# Designing an antibody against a DUF3343 protein

The target is a DUF3343 domain-containing protein from Chloroflexota, possibly one domain of a longer chain. The binder is an antibody Fv.

Target sequence: MESLYGVVLFHSTSHTLRAEKVLQKAGISCKLIPVPRHLSSDCGVCLRIKRADKEVVRRVLEAARLEIEGVHEI

Starting design: VH: QVQLQQSGTELKKPGASVKISCKATGYNIRDYAMEWIKQRPGHGLEWIGEILAIIGEINYNENFKGKATFTANTSSNTVYMQLSSLTSEDSAVYYCAREGFSADFDYWGQGTLVTVSA VL: DIVMTQSQKFMSTSVGDRVSVTCKASQNIDNYLAWYQEKPGQSPKTLIYSASNRASGVPDRFTGSASGTDFTLTITNVQSEDLAEYFCQQYDKLPYTFGGGTKLEIK

In silico complex, binder last:
């Protein structure tokens, strides 16, 4: 592992922005970044999260009924 | 190879504005966030903010809101920073830098010296 | 804002020596820390990211380590080309913040 981050991919910029708000309200650190070039995505932006938060992010977004395209460690 | 080429030295009077360019080669500016950093002698480095050119999203350091404005032209693969209402405190070297996926700044421009004097 | 403190502004050493540049964060930043090298007349470049990972092309005589909020850049077998200013930078939270820098002089 060369970084301490993961990324969450979404189907649109709108989904990504809504997810950002949901995670922020839950007190989970995240940042909007361009999708890394080695990953495929339906849109060009994603949320960068701390790698250790991968499972809590999945649960919070699932509870908010936000579908994710994928989650990747980077 | 990735290179960030900044515009040249600026000599300005108080109250003026300046626009610094940062042209990227070797990658597309839509694919990485671009950072701006201020360096004054004896004051170290200060993060000004960043732009995500792909959607125009900007994060400013609160200390630079109203001072700095970022724009991007994806057709020319260039980002810009404008500094307004210049004072002597704005005299510095300004860097652009690319944020890598590990969040470190992996490529830096050569710096642009801005000198503000009456 | 997270304050990054490099308590030694200047350090002097000789070729072949071992030196350590230190940096302290004002709060827990886990390992979200980079070290940059700024040689005279050059722009900064990354030496270390994630507190301990060497950037591509960085010699293995540069190592980063962490203990709590204390971070260390260690240079073994110092070379004349290591004359530079060294900065730490946290990227745990915005705004990103830098240490004040440590100038390494080579005798």
């Amino acid at each position: 592992m060369e970084s301490l981050y993961g990324v969450v991919l979404f189907h649109s910029t709108s989904h990504t922005l809504r997810a950002e708000k949901v995670l922020q309200k839950a007190g989970i650190s995240c940042k909007l970044i361009p999708v890394p070039r080695h990953l495929s995505s339906d849109c060009g932006v994603c949320l960068r999260i701390k790698r250790a938060d991968k499972e809590v992010v999945r649960r919070v977004l699932e509870a908010a009924r936000l579908e994710i395209e994928g989650v990747h460690e980077i | 190879q990735v290179q960030l080429q900044q515009s040249g030295t600026e000599l300005k009077k108080p109250g003026a504005s300046v626009k610094i360019s940062c042209k990227a080669t070797g990658y597309n500016i839509r694919d990485y966030a671009m950072e701006w950093i201020k360096q004054r002698p004896g004051h170290g480095l200060e993060w000004i903010g960043e732009i995500l050119a792909i959607i125009g999203e900007i994060n400013y350091n609160e200390n630079f809101k109203g001072k700095a404005t970022f724009t991007a032209n994806t057709s020319s693969n260039t980002v810009y920073m404008q500094l307004s209402s210049l004072t002597s405190e704005d005299s510095a070297v300004y860097y652009c830098a690319r944020e890598g996926f590990s969040a470190d700044f992996d490529y830096w421009g050569q710096g642009t010296l801005v000198t503000v004097s009456a | 804002d997270i304050v990054m403190t490099q308590s030694q502004k200047f350090m002097s050493t000789s070729v072949g020596d071992r030196v350590s540049v230190t940096c302290k964060a004002s709060q827990n930043i886990d390992n979200y820390l980079a070290w940059y090298q700024e040689k005279p007349g050059q722009s900064p470049k990354t030496l270390i990211y994630s507190a301990s990972n060497r950037a591509s092309g960085v010699p293995d005589r540069f190592t980063g380590s962490a203990s709590g909020t204390d971070f260390t850049l260690t240079i073994t077998n110092v070379q004349s080309e290591d004359l530079a200013e060294y900065f730490c930078q946290q990227y745990d939270k915005l705004p990103y913040t830098f240490g004040g820098g440590t100038k390494l002089e080579i005798k």

The site centres on strands carrying Y5, K31 to P34, V45, R48 and K50. Loops, including L4, P36, R37 and G44, and some helical surface border it.

Nothing here was measured: all structures and outcomes are computed predictions. H: and L: mark heavy- and light-chain residues, numbered sequentially along each chain, and unprefixed residues belong to the target. Each variant is compared with the parent sequence, the best design up to that point.

## H:F101H + L:N53R

Problem: What does H:F101H + L:N53R do to predicted binding?

Solution: It changes little. In CDR-H3, histidine lies against P36 as phenylalanine did, so either ring seems to serve. In CDR-L2, arginine gives up asparagine's hydrogen bond to the E2 backbone and only grazes that residue. The starting design remains the parent sequence.

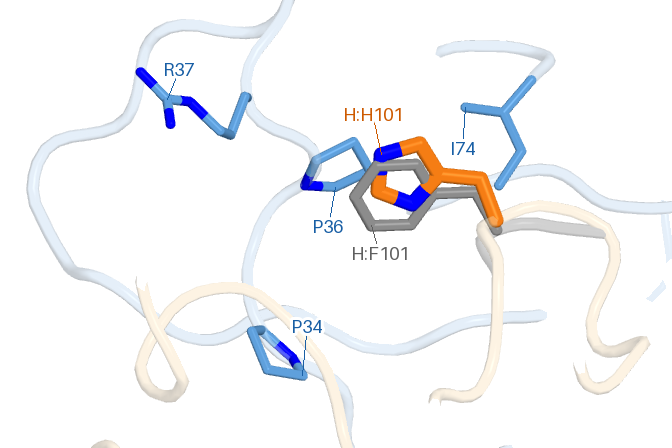
H:F101H near P34, P36, R37 and I74, with the old side chain gray, the new one orange and target residues blue. The close-ups each come from a single predicted structure, whose polar contacts are dashed; the discussion ignores those that don't recur across predictions.

## H:L52M + H:D104F + L:Y32F + L:Y91V

Problem: How does H:L52M + H:D104F + L:Y32F + L:Y91V compare?

Solution: The predicted effect is neutral, so nothing is kept. Flexible methionine preserves leucine's CDR-H2 packing on L32, I33 and P34, and H:104 has no lasting target contact either way. L:F32 still packs but lacks the hydroxyl to bond to the L4 backbone. L:V91 keeps a backbone hydrogen bond to Y5 without tyrosine's packing. New contacts, including a hydrogen bond from the H:F101 backbone to R48, may offset these losses.

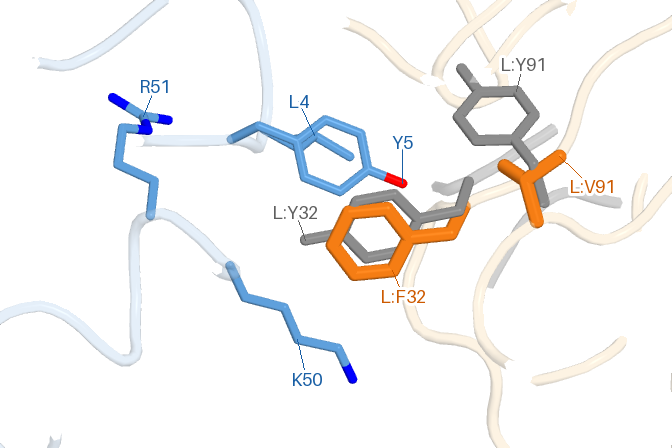
L:Y32F and L:Y91V with L4, Y5, K50 and R51.

## H:D31Q + H:A103Q

Problem: What follows from introducing glutamines with H:D31Q + H:A103Q?

Solution: The variant is a much poorer predicted binder and is dropped. In CDR-H1, the salt bridge to R37 becomes a neutral hydrogen bond. In CDR-H3, alanine rested on Y5, whereas glutamine also reaches R48 and hydrogen-bonds to it. Lost charge pairing or crowding near R48 could be responsible.

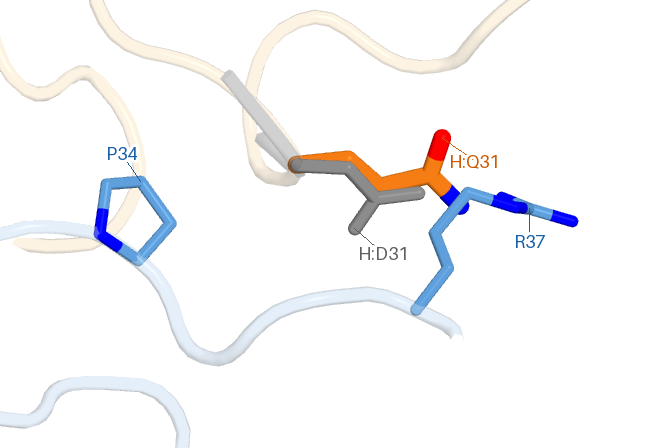
H:D31Q beside P34 and R37.

## H:R30V + H:Y32L

Problem: How does CDR-H1 respond to H:R30V + H:Y32L?

Solution: The predicted effect is negative, and the parent sequence stands. Both positions only brush P34 before and after, while H:I54 gains packing on it. These contacts do not explain the decline.

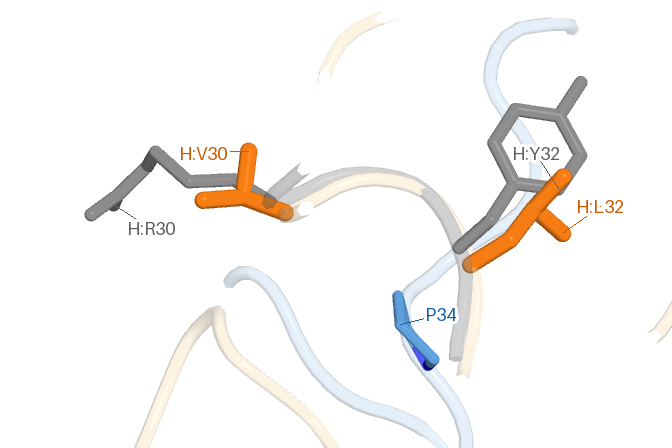
H:R30V and H:Y32L near P34.

## H:R30V + H:I55Y

Problem: What happens with H:R30V + H:I55Y?

Solution: By the model, this variant is far less likely to bind, and it is discarded. It has no reliable docked position, so its contacts are unknown. H:I55 packed on V45, where a large tyrosine may fit badly. However, H:R30V also occurs in the previous, poorer variant and may share the blame.

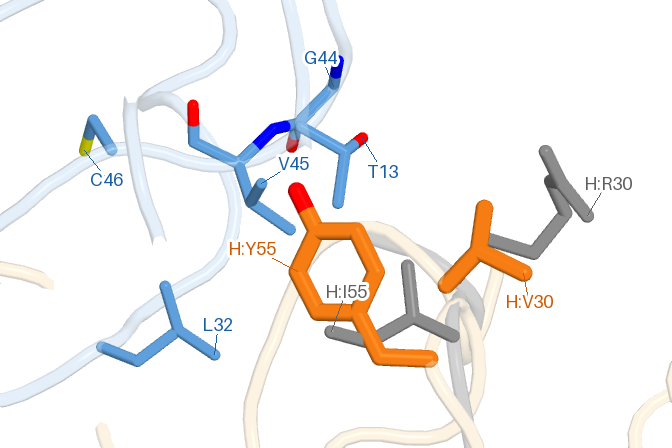
H:I55Y and H:R30V, overlaid on the earlier design's pose, with T13, L32, G44, V45 and C46.

## H:R30K + H:A33I + L:N31L + L:N53R

Problem: What is the effect of H:R30K + H:A33I + L:N31L + L:N53R?

Solution: This is a better predicted binder, and it becomes the parent sequence with all four substitutions. In CDR-H1, alanine hardly reached P34, but isoleucine packs on both I33 and P34. In CDR-L1, leucine turns a glancing contact with L4 into nonpolar packing. H:K30 stays peripheral, and L:R53 again forgoes the bond to E2. Fuller coverage of the hydrophobic patches is a plausible cause, though no substitution is tested alone.

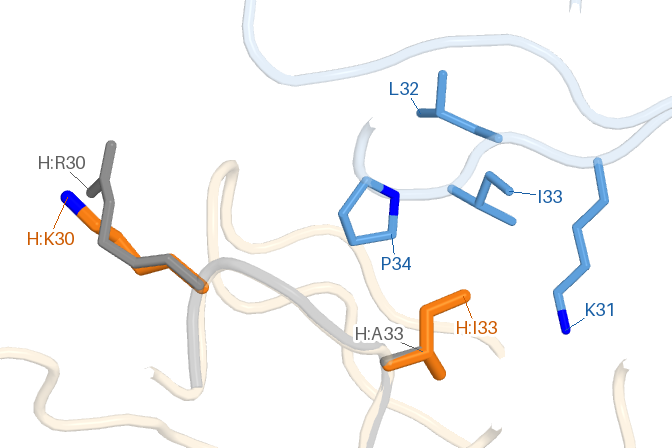
H:A33I and H:R30K with K31, L32, I33 and P34.

## H:I54R + H:S102V + H:A103E + L:Y91V

Problem: How does H:I54R + H:S102V + H:A103E + L:Y91V fare?

Solution: The predicted effect is strongly negative, and the variant is set aside. The model cannot place it with confidence. In the parent sequence, H:I54 lies on G44, H:S102 skims S3 and Y5, and H:A103 and L:Y91 pack on Y5. Several parts of the interface change together, leaving the cause open.

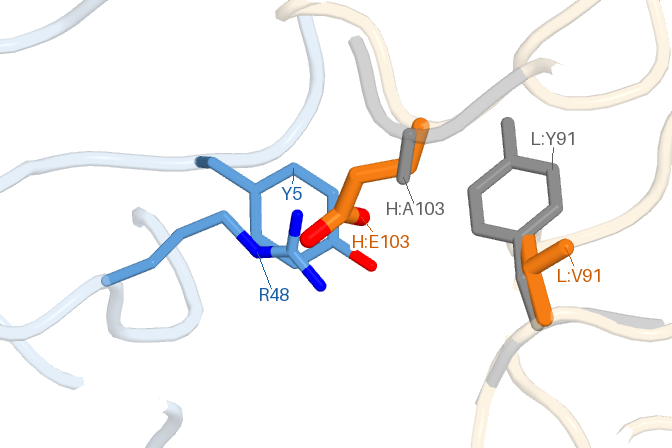
H:A103E and L:Y91V, overlaid on the earlier design's pose, with Y5 and R48.

## H:S102V + H:A103E

Problem: What does H:S102V + H:A103E do on its own?

Solution: Predicted binding is about level, so the parent sequence is unchanged. Valine packs on S3 and H:F101 picks up V35, while glutamate loses alanine's contact with Y5 and finds no steady partner. The previous collapse therefore requires H:I54R, L:Y91V or both. Since L:Y91V appeared in an earlier neutral variant, the long, charged arginine near G44 is the likelier suspect.

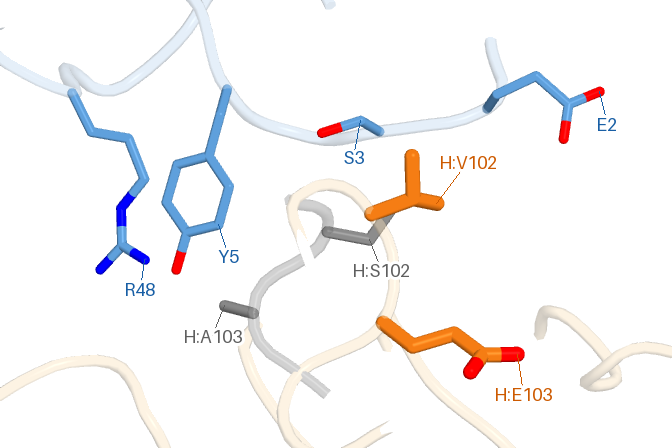
H:S102V and H:A103E with E2, S3, Y5 and R48.

## H:L52K + L:D92S

Problem: How do the charge changes in H:L52K + L:D92S play out?

Solution: The variant is about as likely to bind, by the model, and is not adopted. Lysine loses packing on I33 and P34 but stays on L32 and hydrogen-bonds to its backbone. H:I54 takes over V45 from H:I55, and H:E57 sits near the like-charged E20. Serine in CDR-L3 drops the salt bridge to K50, but L:D30 forms one, perhaps compensating.

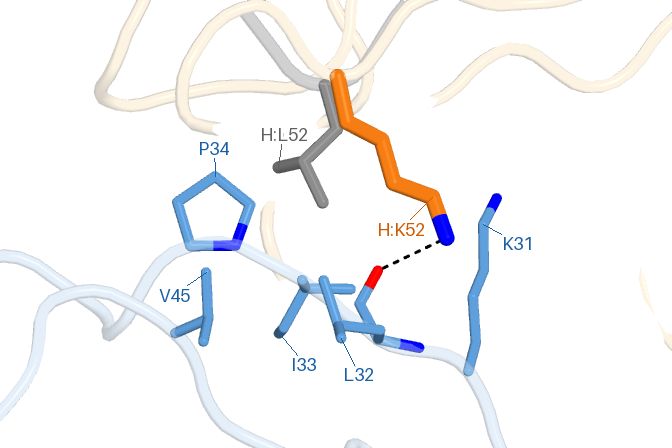
H:L52K with K31, L32, I33, P34 and V45.

## L:L31M + L:R53I

Problem: Does L:L31M + L:R53I alter the prediction?

Solution: The predicted effect is negligible, and neither substitution is retained. Methionine covers L4 as leucine did, suggesting that either nonpolar chain suits that spot. Isoleucine packs on M1, which arginine merely grazed, but contact with the chain's tip seems to add little.

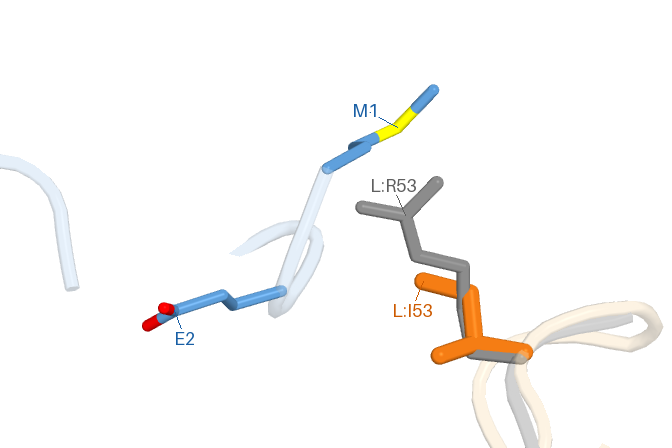
L:R53I beside M1 and E2.

## H:G100A + L:Y91V

Problem: What results from H:G100A + L:Y91V?

Solution: The variant is more likely to bind, by the model, and both substitutions enter the parent sequence. Glycine had no stable contact, and alanine just reaches R48. Valine gives up tyrosine's packing and backbone hydrogen bond with Y5, while the H:F101 backbone gains a hydrogen bond to R48.

Alanine may stiffen CDR-H3, and valine may leave it room to settle. That same R48 bond accompanied L:Y91V in a neutral variant, however, so it does not guarantee a gain.

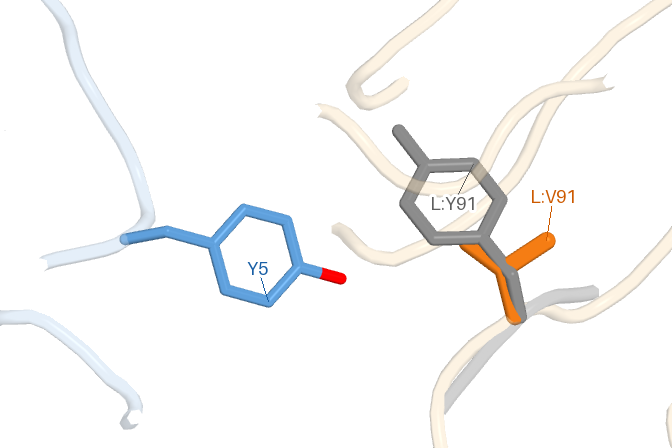
L:Y91V beside Y5.

## H:L52F + L:Y32M

Problem: One ring arrives and another leaves in H:L52F + L:Y32M, with what result?

Solution: The result is a far poorer predicted binder, which is not kept. Phenylalanine retains leucine's contacts and adds V45, but H:I54 leaves G44 and H:I55 shifts from V45 to L32, suggesting that the ring displaces its neighbours. L:M32 loses both packing and hydrogen bonding with L4, and L:Y96 loses its bond to R48. Either substitution could be costly.

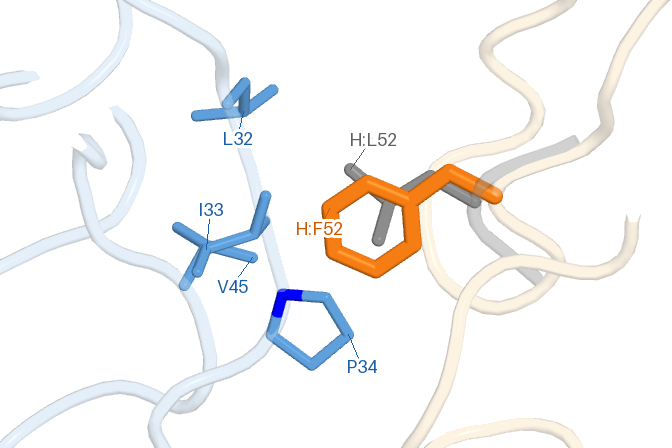
H:L52F with L32, I33, P34 and V45.

## H:D31E + H:L52Y + H:I55M + H:S102I

Problem: Where does H:D31E + H:L52Y + H:I55M + H:S102I leave the design?

Solution: It is much less likely to bind, by the model, so the parent sequence stays. Glutamate keeps the R37 salt bridge but not the packing. Tyrosine extends to V45, methionine spreads to T13, L17 and L32, and H:I102 packs on Y5 and I74. Yet H:I54 again leaves G44, and L:Y96 again loses its R48 bond. The added bulk may be distorting the fit.

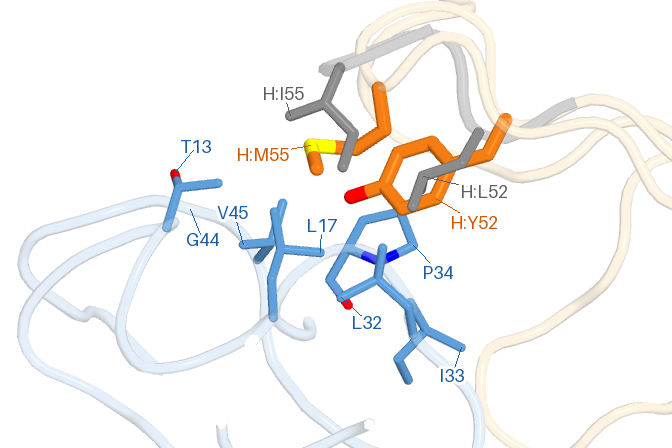
H:L52Y and H:I55M with T13, L17, L32, I33, P34, G44 and V45.

## H:L52H + H:A103Y

Problem: How is H:L52H + H:A103Y received?

Solution: Its predicted effect is sharply negative, and it is left behind. Histidine keeps leucine's packing partners, but H:I54 comes off G44, as with the other rings at H:52. Tyrosine reaches beyond Y5 to K31 and hydrogen-bonds to R48, and H:E35 gains a salt bridge to K31. Crowding at either position may outweigh these additions.

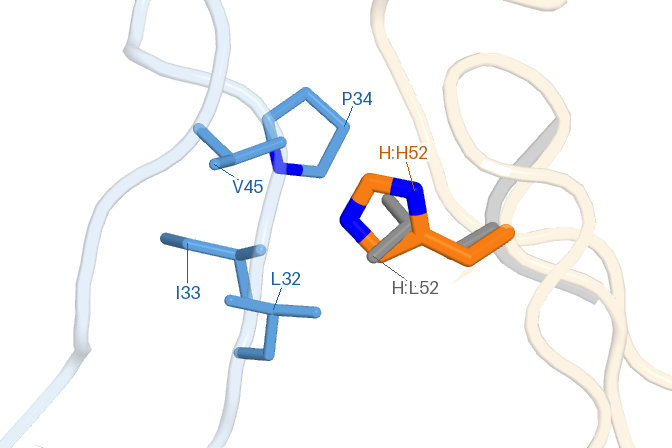
H:L52H with L32, I33, P34 and V45.

## H:A103D + L:V91I

Problem: What comes of H:A103D + L:V91I?

Solution: This much poorer predicted binder is also dropped. Aspartate hydrogen-bonds to Y5 and forms salt bridges with K31 and R48, while isoleucine, like valine, scarcely meets Y5. The H:F101 backbone loses its bond to R48. H:E99 already pairs with those basic residues, so burying another acid nearby may cost more than it returns.

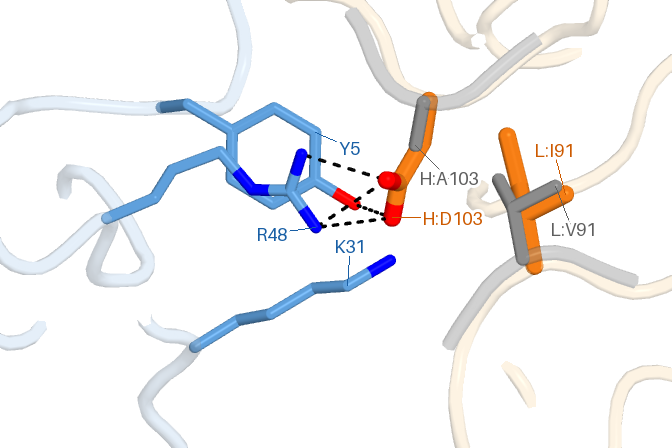
H:A103D and L:V91I with Y5, K31 and R48.

## H:I33Q + H:L52A + H:A53T + L:V91D

Problem: How does H:I33Q + H:L52A + H:A53T + L:V91D perform?

Solution: By the model, binding becomes far less likely, and nothing carries forward. Glutamine still lies on I33 and P34 but brings a polar amide to a nonpolar patch. H:A52 loses leucine's packing altogether, and H:53 remains without a steady contact. L:D91 gains hydrogen bonds to Y5, which probably cannot repay the lost hydrophobic cover.

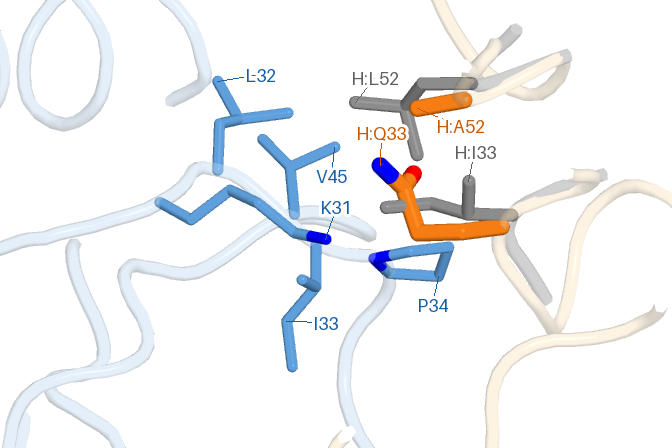
H:I33Q and H:L52A with K31, L32, I33, P34 and V45.

## H:E99D + L:D92L

Problem: What does the model make of H:E99D + L:D92L?

Solution: The predicted effect is heavily negative, and the parent sequence is retained. No dependable binding geometry emerges. H:E99 bridged K31 and R48, which the shorter aspartate may fail to reach, and leucine cannot replace the salt bridge from L:D92 to K50. The neutral variant containing L:D92S casts suspicion on H:E99D, although leucine could be disruptive where serine is not.

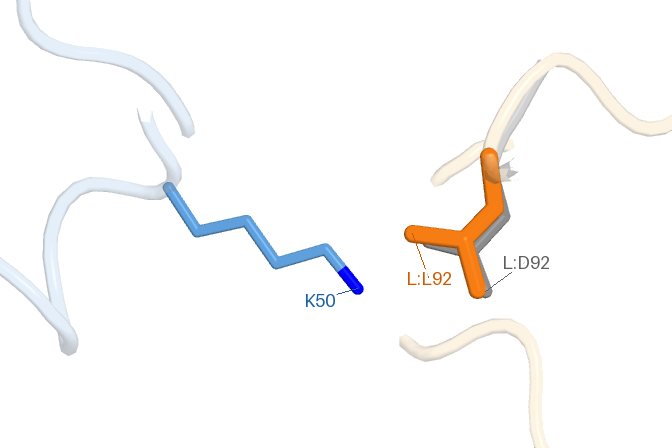
L:D92L, overlaid on the earlier design's pose, beside K50.

## The resulting design

The best design carries H:R30K + H:A33I + H:G100A + L:N31L + L:N53R + L:Y91V. It is a far better predicted binder than the start, with a confidently modelled interface, although H:E57 and L:K93 sit near like charges at E20 and K50.

Final sequence: VH: QVQLQQSGTELKKPGASVKISCKATGYNIKDYIMEWIKQRPGHGLEWIGEILAIIGEINYNENFKGKATFTANTSSNTVYMQLSSLTSEDSAVYYCAREAFSADFDYWGQGTLVTVSA VL: DIVMTQSQKFMSTSVGDRVSVTCKASQNIDLYLAWYQEKPGQSPKTLIYSASRRASGVPDRFTGSASGTDFTLTITNVQSEDLAEYFCQQVDKLPYTFGGGTKLEIK

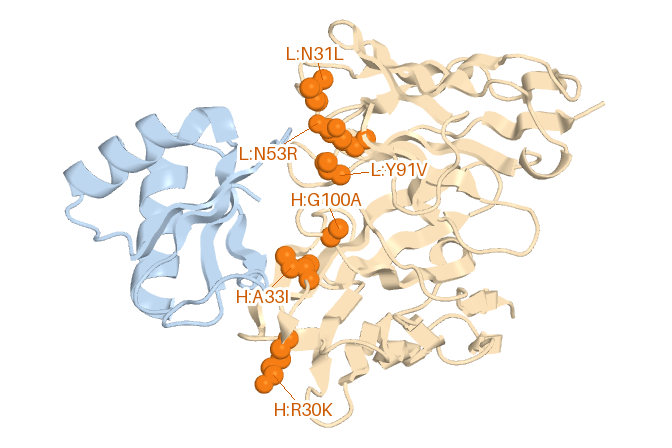
The final complex, with the target pale blue, the binder pale orange and side chains that differ from the start as orange spheres.

## What this target wants

The predictions favor moderately sized nonpolar side chains on the hydrophobic patches: H:I33 and H:L52 over L32 to P34, H:I54 on G44, H:I55 on V45 and L:L31 on L4. Rings suit H:101 against P36 and L:32 against L4, Y5 and K50.

They also favor keeping acids opposite the basic residues: H:D31 for R37, H:E50 for K31, H:E99 for K31 and R48, and, less strictly, L:D92 for K50. L:Y96 adds hydrogen bonds to K31 and R48. Near Y5 and R48, the preferred combination is compact, with alanine at H:100 and H:103 and valine at L:91.

Because substitutions come in groups, the warnings are inferences. The predictions argue against rings or alanine at H:52, arginine at H:54, tyrosine at H:55, a shorter acid at H:99, and H:103 side chains that press against R48. Extra contacts often accompany poorer predicted binding here, so preserving the existing fit appears to matter more than adding to it.